# Minibinder design against a bacterial luciferase domain-containing protein

Target sequence: MKPTVEISEAIERELLSWPDVTVGQHRFGGREFRIGKREIGHLHGSSVADLPFPRAMRDELVSSGKVSPHHHIPDSGWVSFYLHGEEDVPFALALFRRNYERIHAIVQLQQANPALSIKQPSHTEHENNH

Starting binder: MMNKKELKKLLKSNPKLAKYFYYIVEDLKASKNIEQFLKWLKEDILNLEDNEDAKEAFQKAYKIAKEFKAQQ

All structures here were modelled, and every effect on binding is a prediction rather than a measurement.

## Variant 1

With K19R, E26M and L38K, the modelled interaction got stronger than in the starting design. Binder K19 had formed a salt bridge with target D75. In a shifted pose, R19 lay against target P74, while binder K16 and Y20 engaged D75. M26 kept the contact with target F28, whose ring probably suited methionine better than glutamate. Position 38 had no lasting target contact before or after. No single change could be credited, and all three entered the baseline.

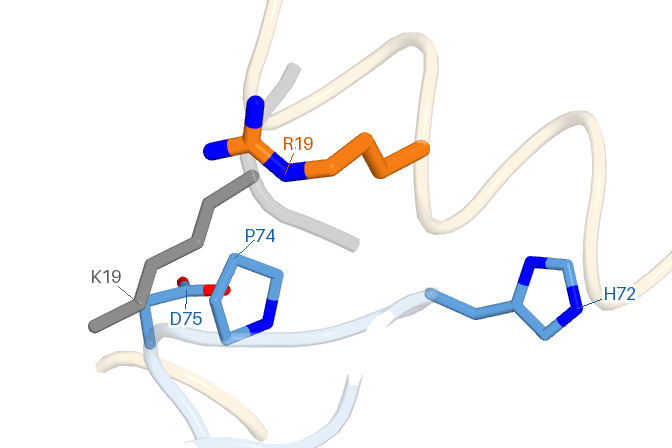
K19R near target H72, P74 and D75, with the old binder overlaid on the new pose (old side chain gray, new orange, target blue). Each close-up shows one of several predicted models, with close polar atoms joined by dashes; some don't hold up in repeat predictions, and the text doesn't count them.

## Variant 2

K16V, I34G and Q59R made the binder much less likely to bind, by the model. No reliable pose emerged, so new contacts could not be read. Valine gave up the salt bridge from binder K16 to target D75, but the cause could have lain elsewhere: binder Q59 had grazed target P121, and I34 had no regular partner. The baseline stayed.

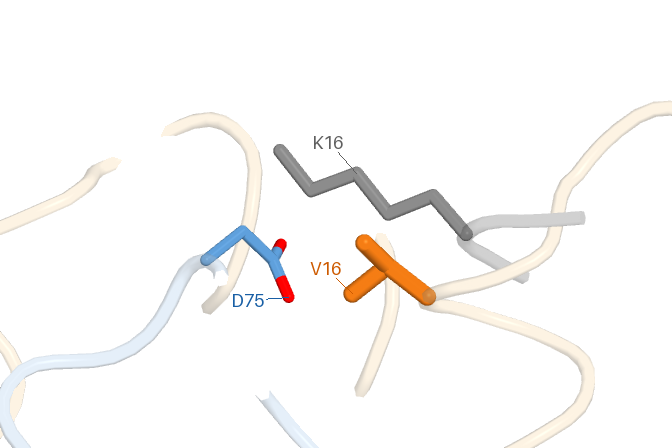
K16V near target D75, overlaid on the baseline pose.

## Variant 3

Together, Y20K, L48W and N51V were computed to be highly unfavorable, and were dropped. The binder's placement became uncertain. Lysine removed a ring that had rested on target I73 and D75, and valine replaced a polar neighbor of target R55. Tryptophan may have crowded a spot where binder L48 only brushed target S76 and W78.

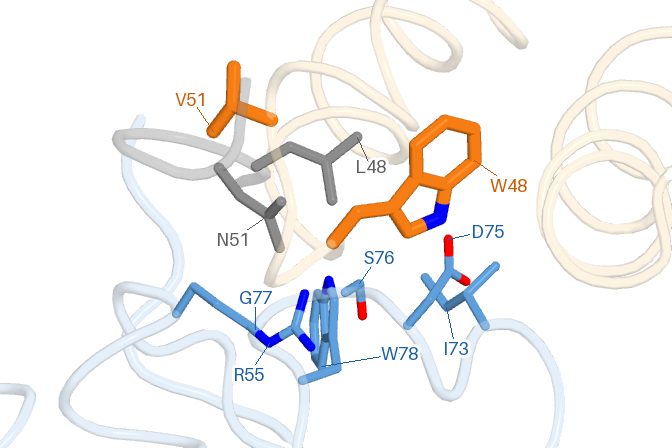
N51V and L48W near target R55, I73, D75 and W78, overlaid on the baseline pose.

## Variant 4

After M26F, K42L and L48R, the modelled interaction got far weaker, with no convincing arrangement. A rigid ring may have fitted target F28 less well than flexible methionine, and R48 added charge to a largely arginine-lined site. Binder K42 had only skimmed target Q120. None was kept.

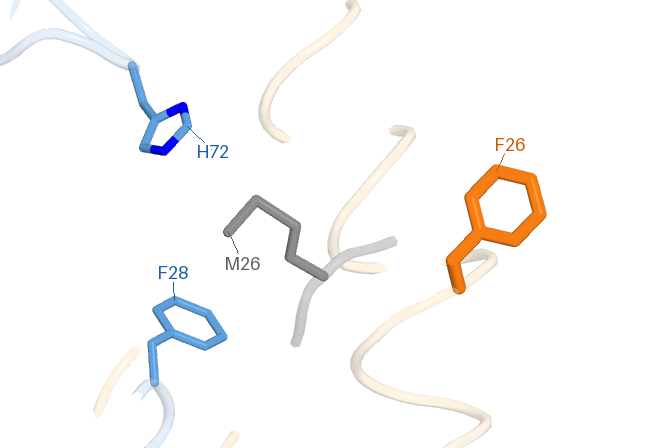
M26F near target F28 and H72, overlaid on the baseline pose.

## Variant 5

The variant carrying E49V, Y62N and K69A was far less likely to bind, by the model, and was discarded. It found no dependable position. Valine could not replace the salt bridge between binder E49 and target R38. Binder Y62 and K69 had no consistent target contacts, although losing the tyrosine might have loosened the fold.

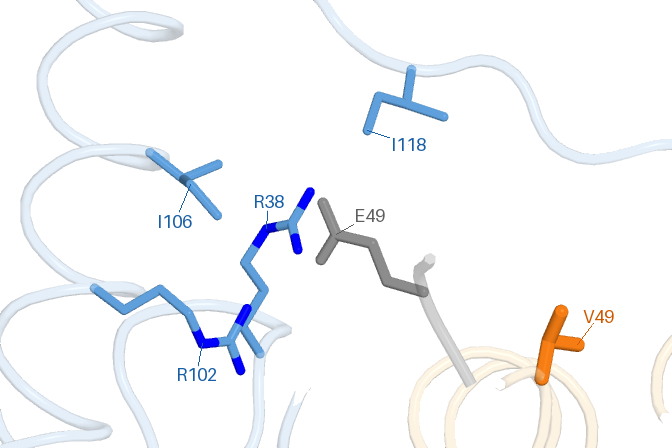
E49V near target R38, R102, I106 and I118, overlaid on the baseline pose.

## Variant 6

K38P, N47Q and Y62H proved strongly unfavorable in the computation, leaving the baseline in place and the new contacts unresolved. Only binder N47 had held a steady contact, against target P52 and W78, where glutamine may have been too long. Proline could also have disrupted the binder's third helix.

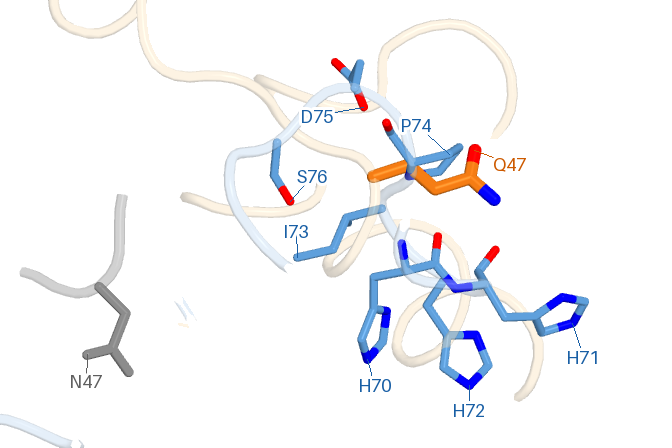
N47Q near target H70 through S76, overlaid on the baseline pose.

## Variant 7

With M26R, A30K and K38L, the modelled interaction weakened sharply and the pose became unreliable. Binder M26 and A30 had both nestled against target F28. Long, positive replacements probably suited neither that ring nor the adjacent target R27. K38L restored the original residue, away from the contacts. The set was rejected.

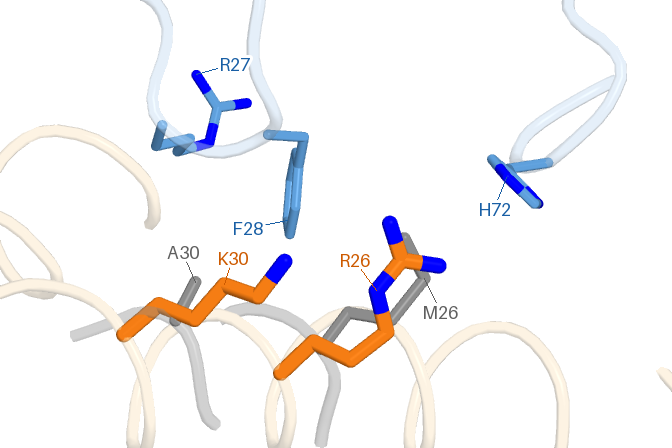
M26R and A30K near target R27, F28 and H72.

## Variant 8

Y20F, L46V and N47Q left the binder much less likely to bind, by the model, and were not retained. No trustworthy complex formed. Phenylalanine lacked the hydroxyl with which binder Y20 could hydrogen-bond to target D75. Valine offered less reach than L46 toward target K37 and R38, and favors helices less. N47Q appeared in another losing set, again without being isolated.

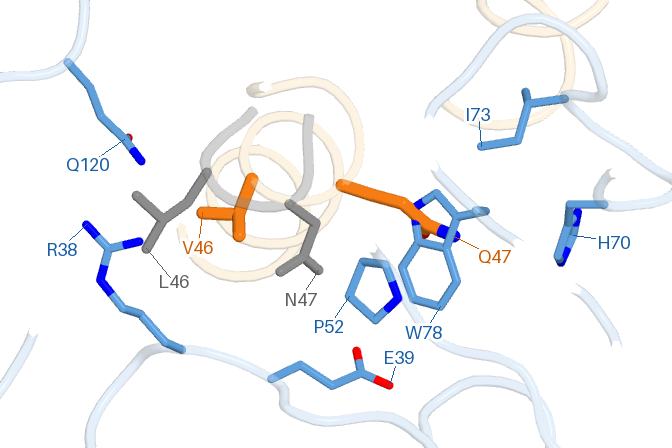
N47Q and L46V near target R38, E39, P52 and W78, overlaid on the baseline pose.

## Variant 9

The combination K16R, R19H and A30S was computed to be very unfavorable, so the baseline stood. The model could not settle on a pose. R16 preserved the charge facing target D75, but histidine shortened the side chain on target P74, and serine put a hydroxyl beside target F28. The old contacts did not single out a cause.

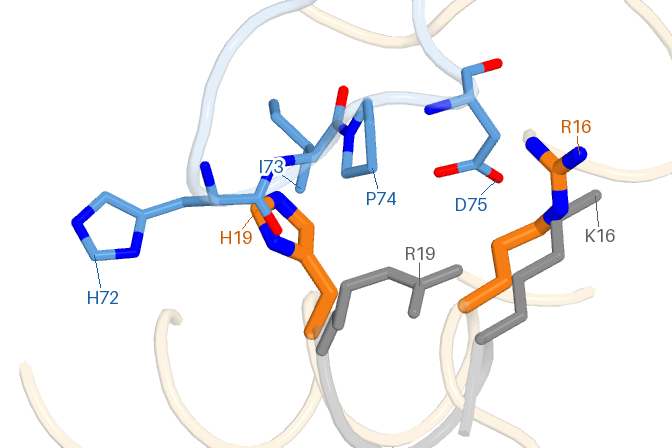
R19H and K16R near target H72, I73, P74 and D75, overlaid on the baseline pose.

## Variant 10

K42D, E43A and L48P made the modelled interaction much weaker, with no credible placement. Alanine removed binder E43's salt bridges to target R27 and R34, which probably outweighed any relief from repulsion by target E32. Binder K42 and L48 had been marginal contacts, but proline may have distorted the end of the third helix. All three were dropped.

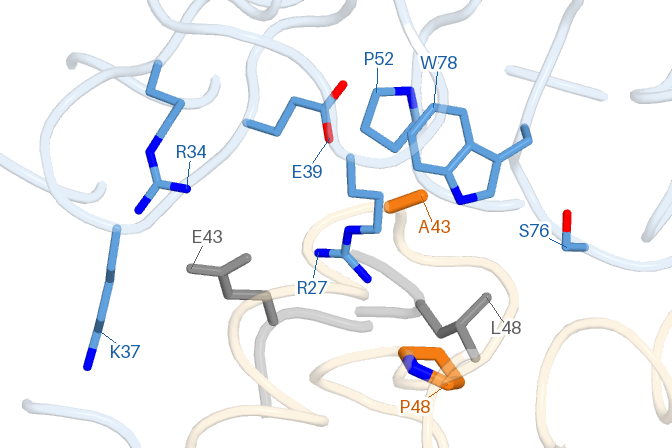
E43A and L48P near target R27, R34, S76 and W78, overlaid on the baseline pose.

## Variant 11

Given D27Y, D44Q and N51D, the binder was far less likely to bind, by the model, and its position was uncertain. Binder D27 and D44 had both formed salt bridges with target R27, and neutralizing them was the likeliest cause. D51 offered a complementary charge to target R55, yet the set was not kept.

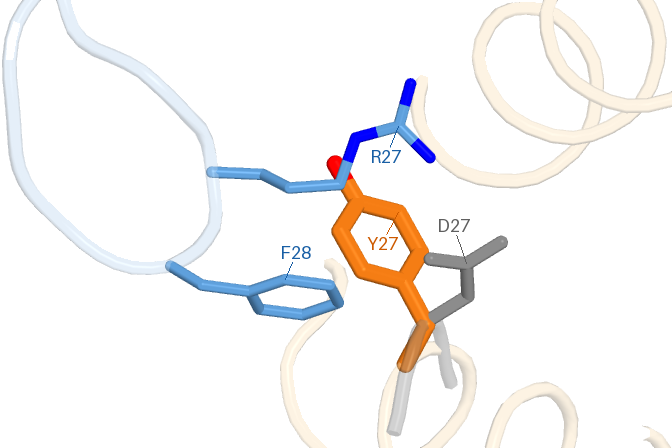
D27Y near target R27 and F28, overlaid on the baseline pose.

## Variant 12

R19Y, Y23R and E49Q were computed to be markedly unfavorable, and the baseline remained. No clear binding mode survived. Position 19 lost its charge beside target P74, position 23 lost its ring against target F28, and glutamine could not form a salt bridge with target R38. Any of these could have mattered.

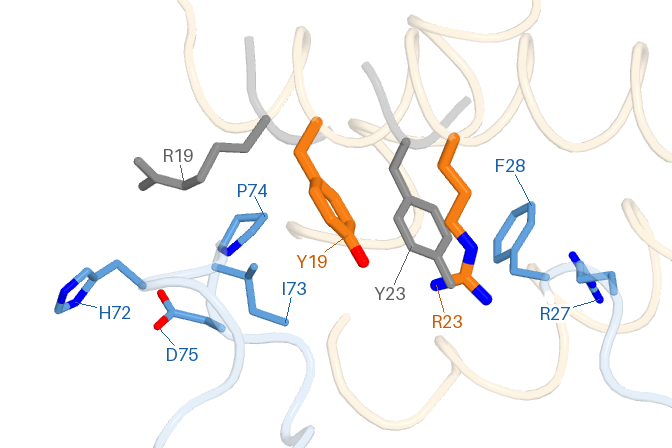
R19Y and Y23R near target F28, H72, I73, P74 and D75.

## Variant 13

With K16V, W40Y and N51D, the modelled interaction got stronger. Binder D51 kept the contact with target R55 and added a salt bridge. Y40 lay against target R27 as tryptophan had, and gained a hydrogen bond involving the backbone. V16 still touched target D75, without a salt bridge. As the pose shifted, binder Y23 regained a contact with target H72, and Y20 lost its hydrogen bond to D75.

The new polar contacts plausibly explained the gain, and this became the baseline. K16V and N51D had each appeared in a losing set, so neither was prohibitive in itself.

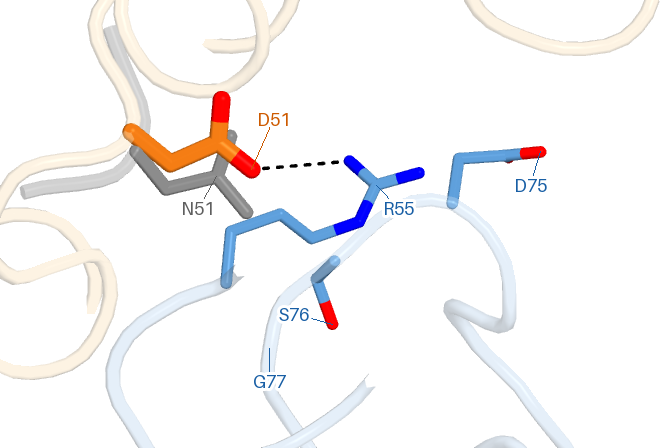
N51D near target R55, D75, S76 and G77.

## Variant 14

Y20F, I34G and I45L made the binder more likely to bind, by the model, and all three joined the baseline. Binder Y20 had rested on target I73, and F20 covered both I73 and D75. With the hydrogen bond already gone, the hydroxyl was probably dispensable. Positions 34 and 45 had no persistent target contacts, so any effect was presumably indirect. The pose moved, bringing binder D50 onto target P54 and separating binder E49 from target R102.

Accepting I34G left Q59R as the main suspect in variant 2, although the background had changed.

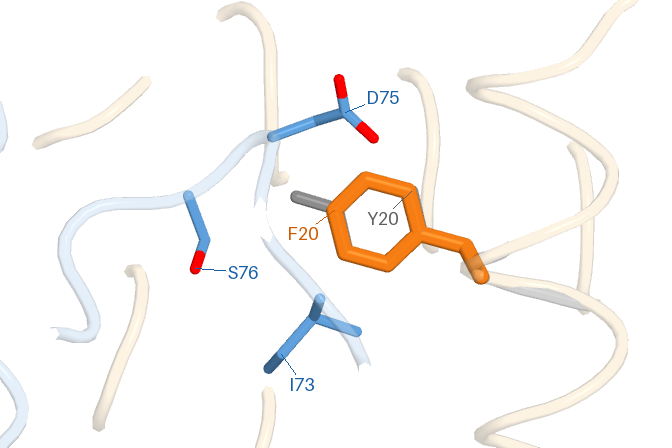
Y20F near target I73, D75 and S76.

## Variant 15

Under K42E, E49D and E67Q, the modelled interaction became far weaker, with no reliable pose. Aspartate kept the charge of binder E49 but may have been too short to reach target R38. The other two positions had no regular target partners. The baseline was unchanged.

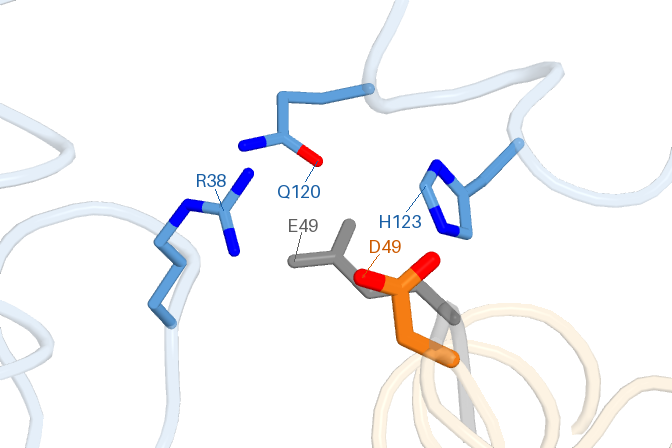
E49D near target R38, Q120 and H123, overlaid on the baseline pose.

## Variant 16

D44N, L48G and K55D were computed to be highly unfavorable, and were discarded. The complex was poorly defined. Asparagine removed the charge pairing binder D44 with target R27. Binder L48 had only brushed the target and K55 had no lasting contact, though glycine may have destabilized the helix.

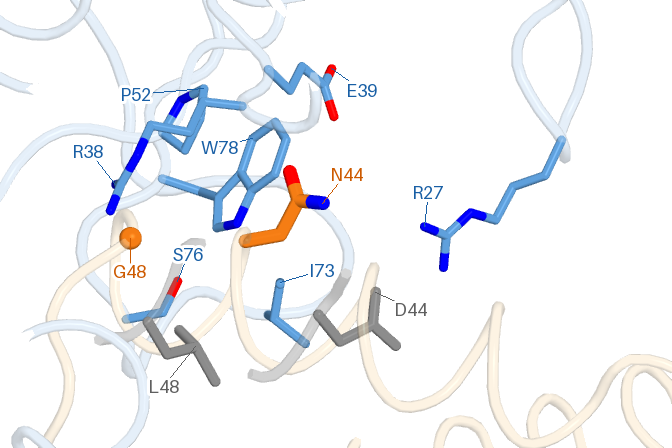
D44N and L48G near target R27, R38, S76 and W78, overlaid on the baseline pose.

## The resulting design

Variant 14 was the best overall, with a confidently modelled interface, and was predicted to be far more likely to bind than the start. It carried K16V, K19R, Y20F, E26M, I34G, L38K, W40Y, I45L and N51D.

Final binder: MMNKKELKKLLKSNPVLARFFYYIVMDLKASKNGEQFKKYLKEDLLNLEDDEDAKEAFQKAYKIAKEFKAQQ

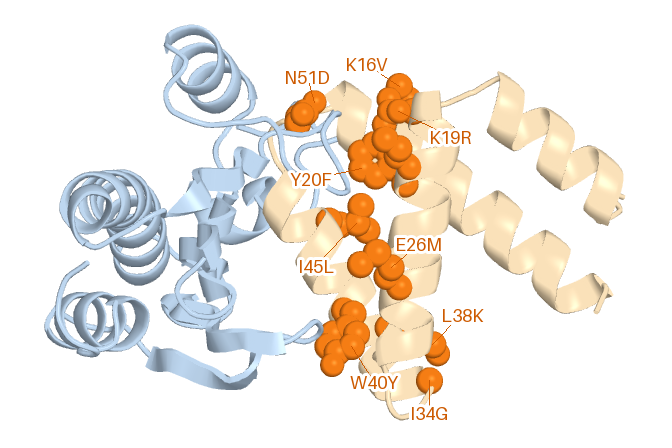
The final complex, with the target pale blue, the binder pale orange and side chains that differ from the start as orange spheres.

## What the predictions favored

The predictions favored acidic binder residues facing the target's arginines: D27, E43 and D44 at target R27, E43 also at R34, E49 at R38, and D51 at R55. Binder Y40 added a ring against target R27, while binder R19 supplied a positive charge for target D75.

They also favored aromatic or nonpolar side chains over target F28, H72 and I73, provided by binder F20, Y23, M26 and A30. Binder L46 lay along target K37 and R38, and compact N47 fitted against target P52 and W78.

Sets that neutralized the binder's bridging acids, shortened E49, put positive charges on the nonpolar patch, introduced proline, or replaced L46, N47 or L48 all fared badly in the model. Because changes always came in threes, these were warnings about combinations, with no single residue's effect established.